User: The target is the bacterial FAD assembly factor SdhE: MGEQMGKLRWRCRRGMKELDLLTLGYLERHYPTAPAEEQQAFADLLELQDPLLMSYMVGRETPADATTARVVGVMRTLLNEADGV

The starting antibody Fv is: VH: QVQLQQSGPRLVRPSQTLSLTCAISGDSVTSIGYAWNWIRQSPSRGLEWLGYTFYDYIWINDYAVSVKSRITVNPDTSRNQFTLQLNSVTPEDTALYYCARIETRWPLDYWGQGTLVTVSS VL: QSALTQPASVSGSPGQSITISCTGTSSDIGGSDFVSWYQQHPDKAPKVLLYYVNKRSSGVSSRFSGSKSGNTASLTISGLQAEDQADYHCSSVDSNDHTVFGGGTKLTVL

This is the structural model for those sequences.
Amino acid sequence: MGEQMGKLRWRCRRGMKELDLLTLGYLERHYPTAPAEEQQAFADLLELQDPLLMSYMVGRETPADATTARVVGVMRTLLNEADGV
Amino acid sequence: QVQLQQSGPRLVRPSQTLSLTCAISGDSVTSIGYAWNWIRQSPSRGLEWLGYTFYDYIWINDYAVSVKSRITVNPDTSRNQFTLQLNSVTPEDTALYYCARIETRWPLDYWGQGTLVTVSS
Amino acid sequence: QSALTQPASVSGSPGQSITISCTGTSSDIGGSDFVSWYQQHPDKAPKVLLYYVNKRSSGVSSRFSGSKSGNTASLTISGLQAEDQADYHCSSVDSNDHTVFGGGTKLTVL
């Protein structure tokens, strides 16, 4: 794994259980094969504060940028999978 | 439980290299999701973060801008410890040095006992 | 020259409430959820009191509470007790994932 993946993984660990699972899940399962613009959009999402990021994850808000919205959409599918007990 | 035990010299001469060691028990220096930090404290500067190392299948380091040109933090997996190396010290590097663990970007939850290092001729 | 600004000292009488401020910028306190407070008694290492702005570490009294507004975080100690006399340090994480500290506040219990 490269140094960039290690830094991204570090930024995924926010100390908020649900966000950590979603961001790490995306990083492990989708990020390596995502288009470059979606990779950048994901990295930019990690710069947000947790309240806004969580509001995107639960569907209270949607990013205006279409690429970012697609990344959020993928992460929302991971949230549905994590809803099992 | 997790304990951090510091060791190293207490007197260092100007222009020399300060070297400190932090031994870990109850955890591993390679534990994913934890970073191993050095912090120092002086009356004039308060607490000052110096740098960390963490393992994510490779070793990743970062350092405070104020010391970046002179500092190295090295893990030692065989001894389950990590070290601080600060080159070209001056009397301004006199401080109480701590090692500490952080889980991600949360608080520094376990601290070593502290080592007072004096830089003087 | 600490990255975060705290008052140098605060005092209060037993039973009173006191608040210690910690002011930074949008690149640390204002942009970060990772605000922590440490208590340090003489000759001892700092001990975490609060993290994530307002979550108490295990075993920490509910007399300690935290908040954040804009670029300022606050630690409030209610029902002040003699053993609360200590130095208090705030910290945050900046945009480079570096830990930054306040200059510290000496609390005197009168």

Where do they meet?

Model: All structures and binding changes here are computed, not measured. Numbering is sequential along each chain; binder residues carry VH or VL, and the rest are the target's.

VH A35, VH F54 and VH I102 surround W10 on a target helix. VH D56, VH D62 and VL D97 form salt bridges with R9, K7 and R11, respectively. VH W106 meets the loop at R14 and G15, while VL reaches Q49 and D50.

User: VH I32L, VH F54L and VH D56E together: good idea or bad idea?

Model: Good idea; predicted affinity rises, making this variant the incumbent. In CDR-H2, the longer VH E56 moves its salt bridge from R9 to R13 and adds W10 packing. VH L54 still meets W10, and VH L32 still grazes R13. VH Y57 gains R9 contact, while VH D62 loses its bridge. No single replacement can take the credit.

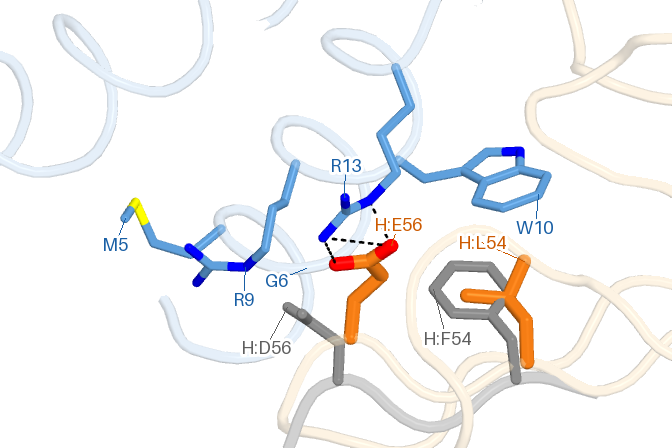
VH D56E and VH F54L near R9, W10 and R13, with old side chains gray, new ones orange and target residues blue. Throughout, dashed lines are the polar contacts of just the one model drawn; the text counts only contacts that most of the models share.

User: Evaluate the effect of VL D97K on affinity.

Model: Predicted affinity falls sharply. The CDR-L3 aspartate pairs with R11, which lysine would probably repel, though the variant cannot be placed reliably.

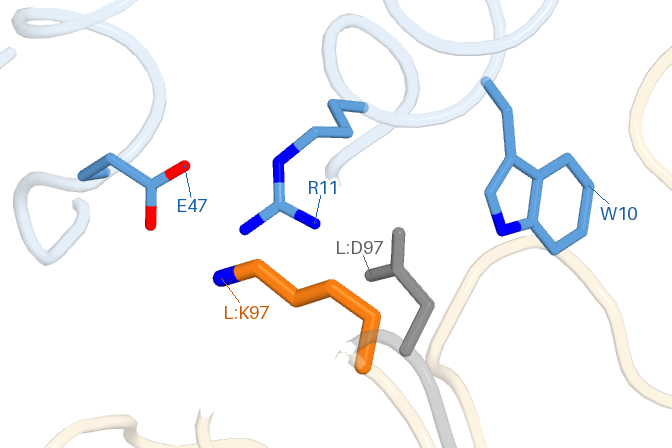
VL D97K laid onto the earlier pose, near W10, R11 and E47.

User: Any binding benefit from VH R105E?

Model: None; it's a large predicted liability. Despite nearby positive charges, this CDR-H3 arginine rests against W10 and R11 and hydrogen-bonds to the R11 backbone. Glutamate looks complementary, but yields no dependable structure to explain the loss.

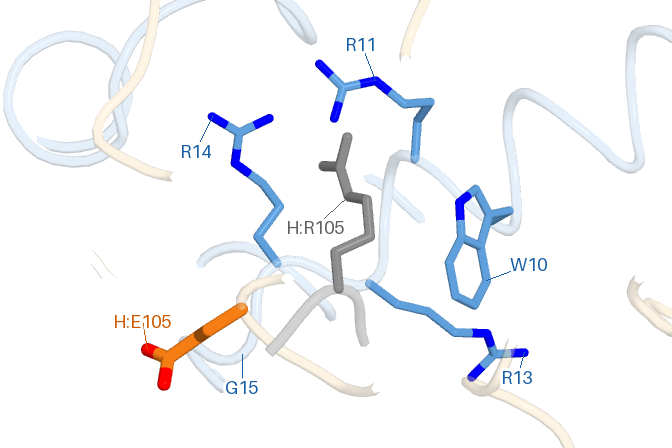
VH R105E near W10, R11 and R14.

User: Should VL D97P be avoided?

Model: Yes, modelled binding drops. Proline gives up the salt bridge and packing with R11, and CDR-L1 loses hydrogen bonds to Q49 and D50. A new bond from VH T104 to the R13 backbone apparently cannot compensate.

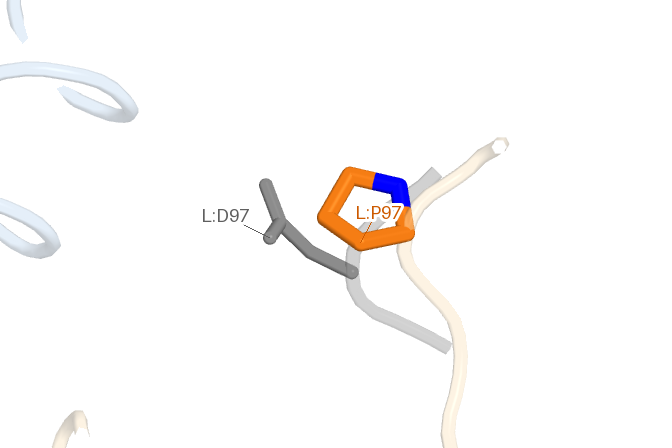
VL D97P, with the old binder laid onto the new pose.

User: Where does VH E56Q land relative to the incumbent?

Model: Far below it in predicted binding. Glutamine keeps the size but removes the charge, suggesting that the R13 salt bridge matters, although the variant's placement is uncertain.

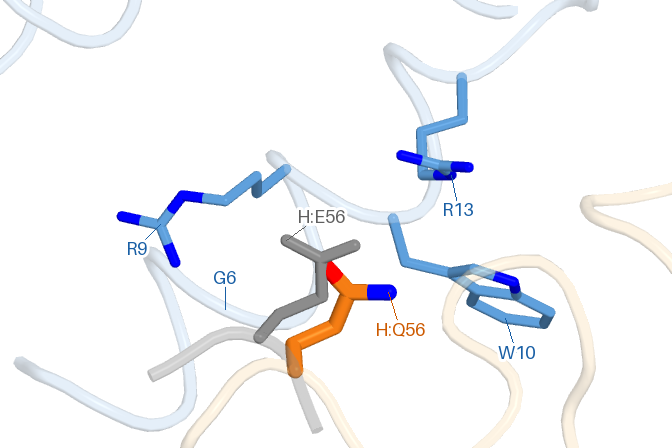
VH E56Q near R9, W10 and R13.

User: Is VH I58V a good idea or a bad one?

Model: A good one: computed affinity rises, and it becomes the incumbent. Both side chains touch G2 from CDR-H2, so the contacts don't explain the gain.

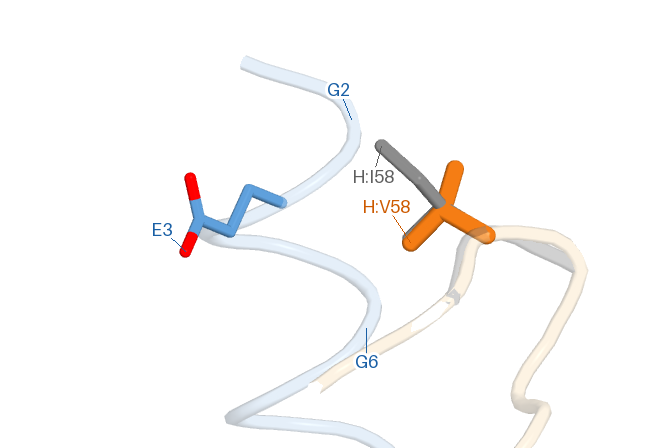
VH I58V near G2, E3 and G6.

User: How does VL S95W affect affinity?

Model: Predicted affinity decreases. The CDR-L3 serine only brushes R11 and E47, whereas the tryptophan residue hydrogen-bonds to both. However, VH W106 and VL D33 lose their bonds to the R14 and D50 backbones, so the bulk may unsettle other contacts.

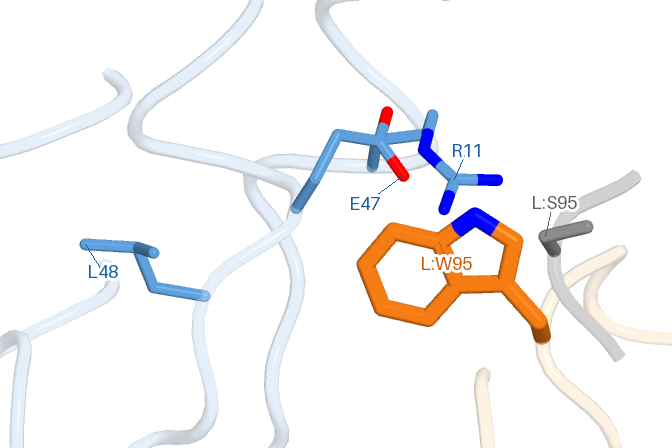
VL S95W near R11, E47 and L48.

User: Any benefit from VH I60V?

Model: No predicted benefit, no harm. The smaller CDR-H2 side chain still covers E3, G6 and K7, which seems sufficient. The incumbent keeps isoleucine.

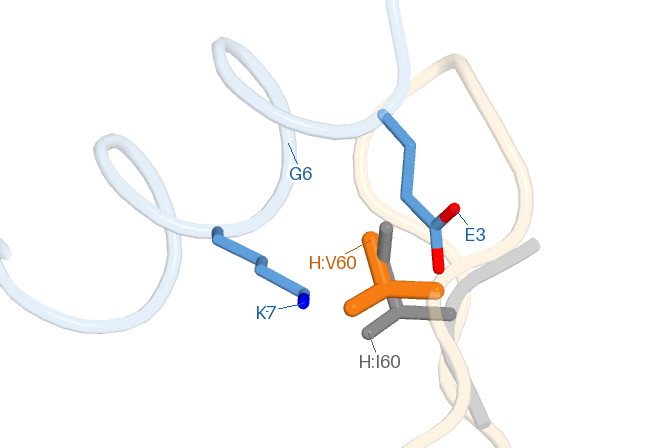
VH I60V near E3, G6 and K7.

User: Should I avoid VL D97H?

Model: Not necessarily; it's modelled as neutral. Histidine trades the salt bridge for hydrogen bonds to R11 and E47 and keeps the R11 packing, with mixed changes elsewhere. A polar partner for R11 may be enough, but aspartate stays.

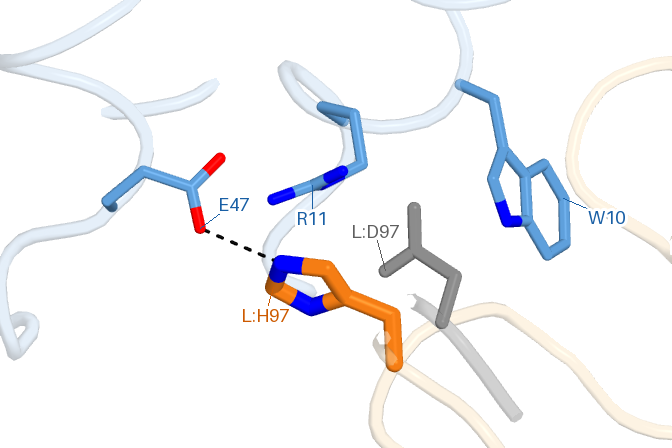
VL D97H near W10, R11 and E47.

User: Where does VH R105P land?

Model: On par in predicted binding, so the incumbent stands. In this comparison, arginine merely sits near the like charges of R11 and R14, and proline skims R14 and G15. VH T104 and VH W106 gain W10 packing, perhaps offsetting the latter's lost hold on R14 and G15.

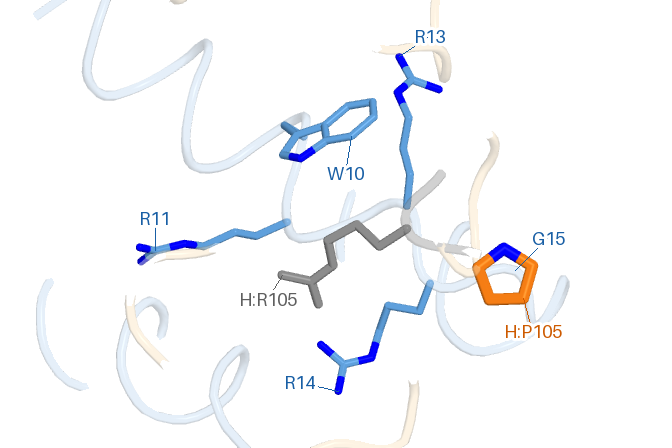
VH R105P near W10, R14 and G15.

User: VH P107A: good idea or bad?

Model: Good; expected affinity rises, and this variant is the new incumbent. Neither residue keeps steady contact with the target. Removing proline's backbone constraint might help CDR-H3 settle, but the contacts offer no explanation.

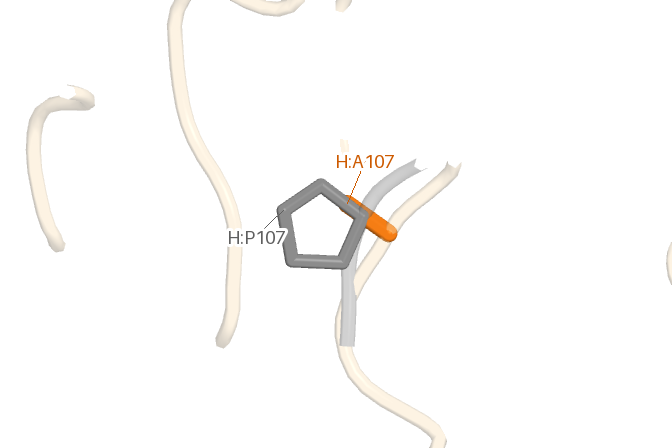
Close-up of VH P107A.

User: Evaluate VH I60W with VL S32H and VL D33Y.

Model: Predicted affinity decreases steeply. Tryptophan might crowd the helix at E3, G6 and K7, while the CDR-L1 rings might disturb contacts with Q49 and D50. With three replacements and no trustworthy structure, the cause stays open.

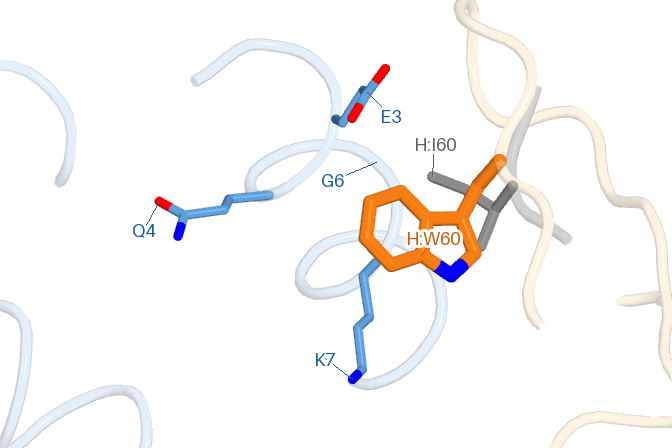
VH I60W near E3, G6 and K7.

User: Does VL Y52H bring any benefit?

Model: No, it's a predicted liability. This CDR-L2 position keeps its hydrogen bond to D50 but stops packing against it, suggesting that tyrosine's larger ring contributes.

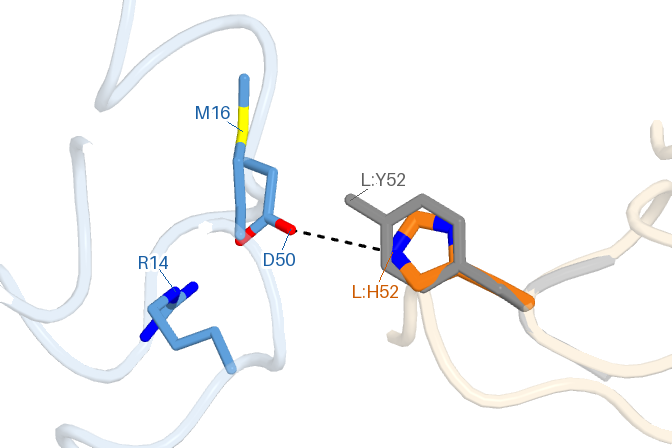
VL Y52H near R14, M16 and D50.

User: Should the combination of VH G33F, VH T104D and VL N96Y be avoided?

Model: Yes, computed binding drops heavily. VH F33 leans on R13 from CDR-H1, while VH E56 loses its packing there. VH D104 gives up G15 and approaches D20, a possible repulsion. VL Y96 still only grazes R11, and VL D97 loses its R11 packing. The individual effects cannot be separated.

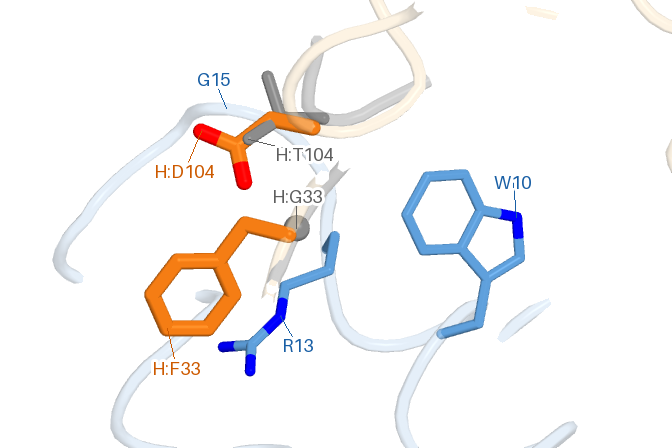
VH T104D and VH G33F near W10, R13 and G15.

User: Where does VH I60L stand against the incumbent?

Model: Level with it in the prediction. Leucine offers similar hydrocarbon bulk to E3, G6 and K7, and isoleucine stays.

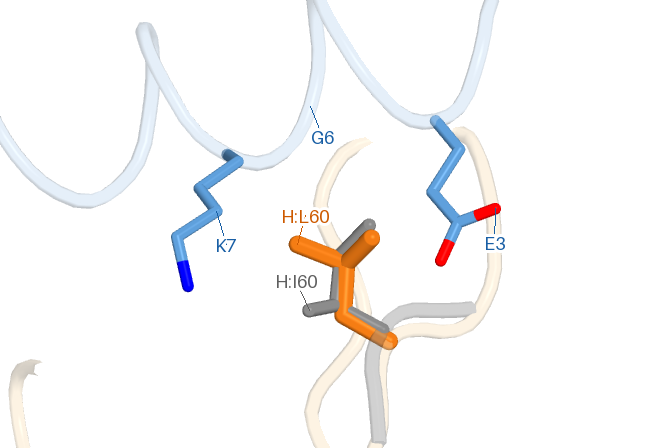
VH I60L near E3, G6 and K7.

User: VH Y52N, VH Y57L and VL G30N: good idea or bad?

Model: Bad; modelled binding drops. VH N52 loses a glancing W10 contact, while VH L57 keeps R9 and VL N30 keeps its backbone bond to Q49. VL D33 gains a Q49 hydrogen bond, but VL K68 loses one and VH I60 leaves E3. No single cause stands out.

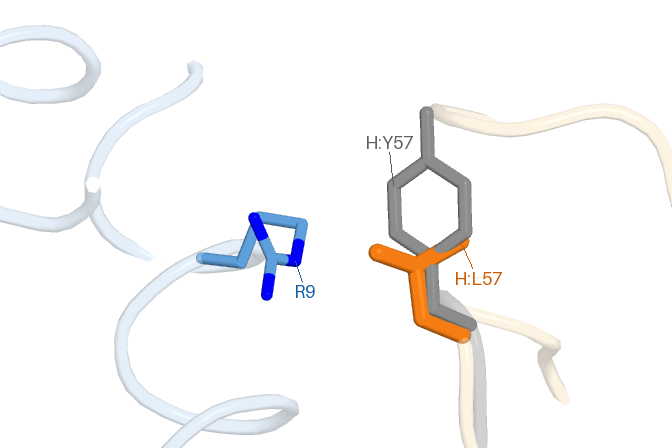
VH Y57L beside R9.

User: What does VH I60E do to affinity?

Model: It greatly lowers predicted affinity. Glutamate hydrogen-bonds to the G6 backbone but loses packing with E3 and K7, and VH V58 leaves G2. This patch seems to prefer hydrocarbon, and E3 may repel an acid.

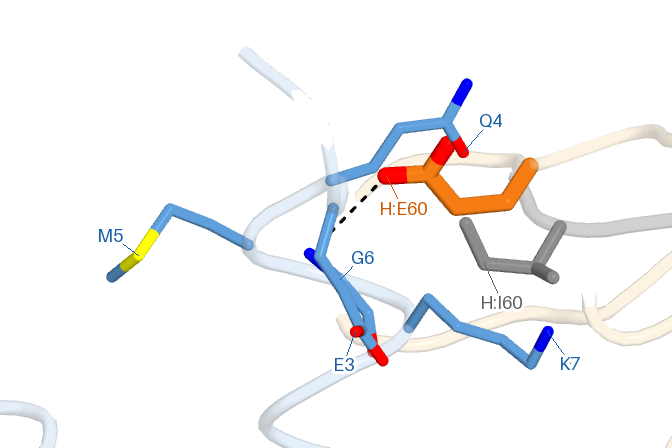
VH I60E near E3, G6 and K7.

User: Any benefit from VH Y57D, VH I60D and VL D97Y together?

Model: None; they're a major predicted liability. The binder shifts, VH D57 scarcely reaches R9, and VH D60 leaves E3. VL Y97 abandons R11 for contacts including Q40, D44 and E47, while VH R105 loses W10 and R11. The new contacts apparently cannot replace the old.

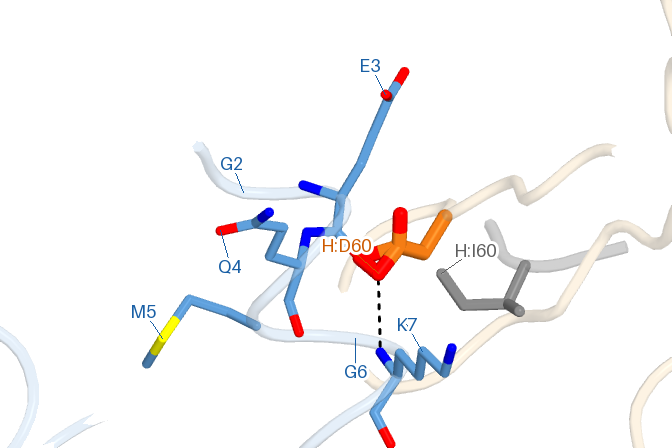
VH I60D near Q4, G6 and K7.

User: Which design comes out best?

Model: The one carrying I32L, F54L, D56E, I58V and P107A, all in VH: VH: QVQLQQSGPRLVRPSQTLSLTCAISGDSVTSLGYAWNWIRQSPSRGLEWLGYTLYEYVWINDYAVSVKSRITVNPDTSRNQFTLQLNSVTPEDTALYYCARIETRWALDYWGQGTLVTVSS VL: QSALTQPASVSGSPGQSITISCTGTSSDIGGSDFVSWYQQHPDKAPKVLLYYVNKRSSGVSSRFSGSKSGNTASLTISGLQAEDQADYHCSSVDSNDHTVFGGGTKLTVL

Its predicted binding is far better than the start's, with moderate confidence in the interface.

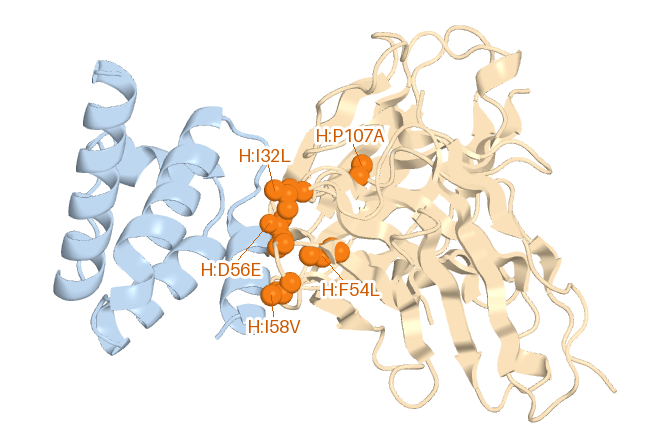
The final complex, with the target pale blue, the binder pale orange and changed side chains as orange spheres.

User: What does this target want from a binder?

Model: The predictions favor hydrophobic packing around W10, supplied by VH A35, VH L54 and VH I102, with charged VH E56 reaching R13. R11 suits aspartate or histidine at VL 97, and D50 suits tyrosine at VL 52. Along the helix, they favor valine at VH 58 and isoleucine, valine or leucine at VH 60. Alanine beats proline at VH 107. The best design also keeps VH W106 and VL D33 bonded to the target's backbone.

They disfavor glutamine at VH 56, glutamate at VH 60 or VH 105, lysine or proline at VL 97, tryptophan at VL 95 and histidine at VL 52. Although the site is rich in arginine, an acid is expected to help only where it is well placed.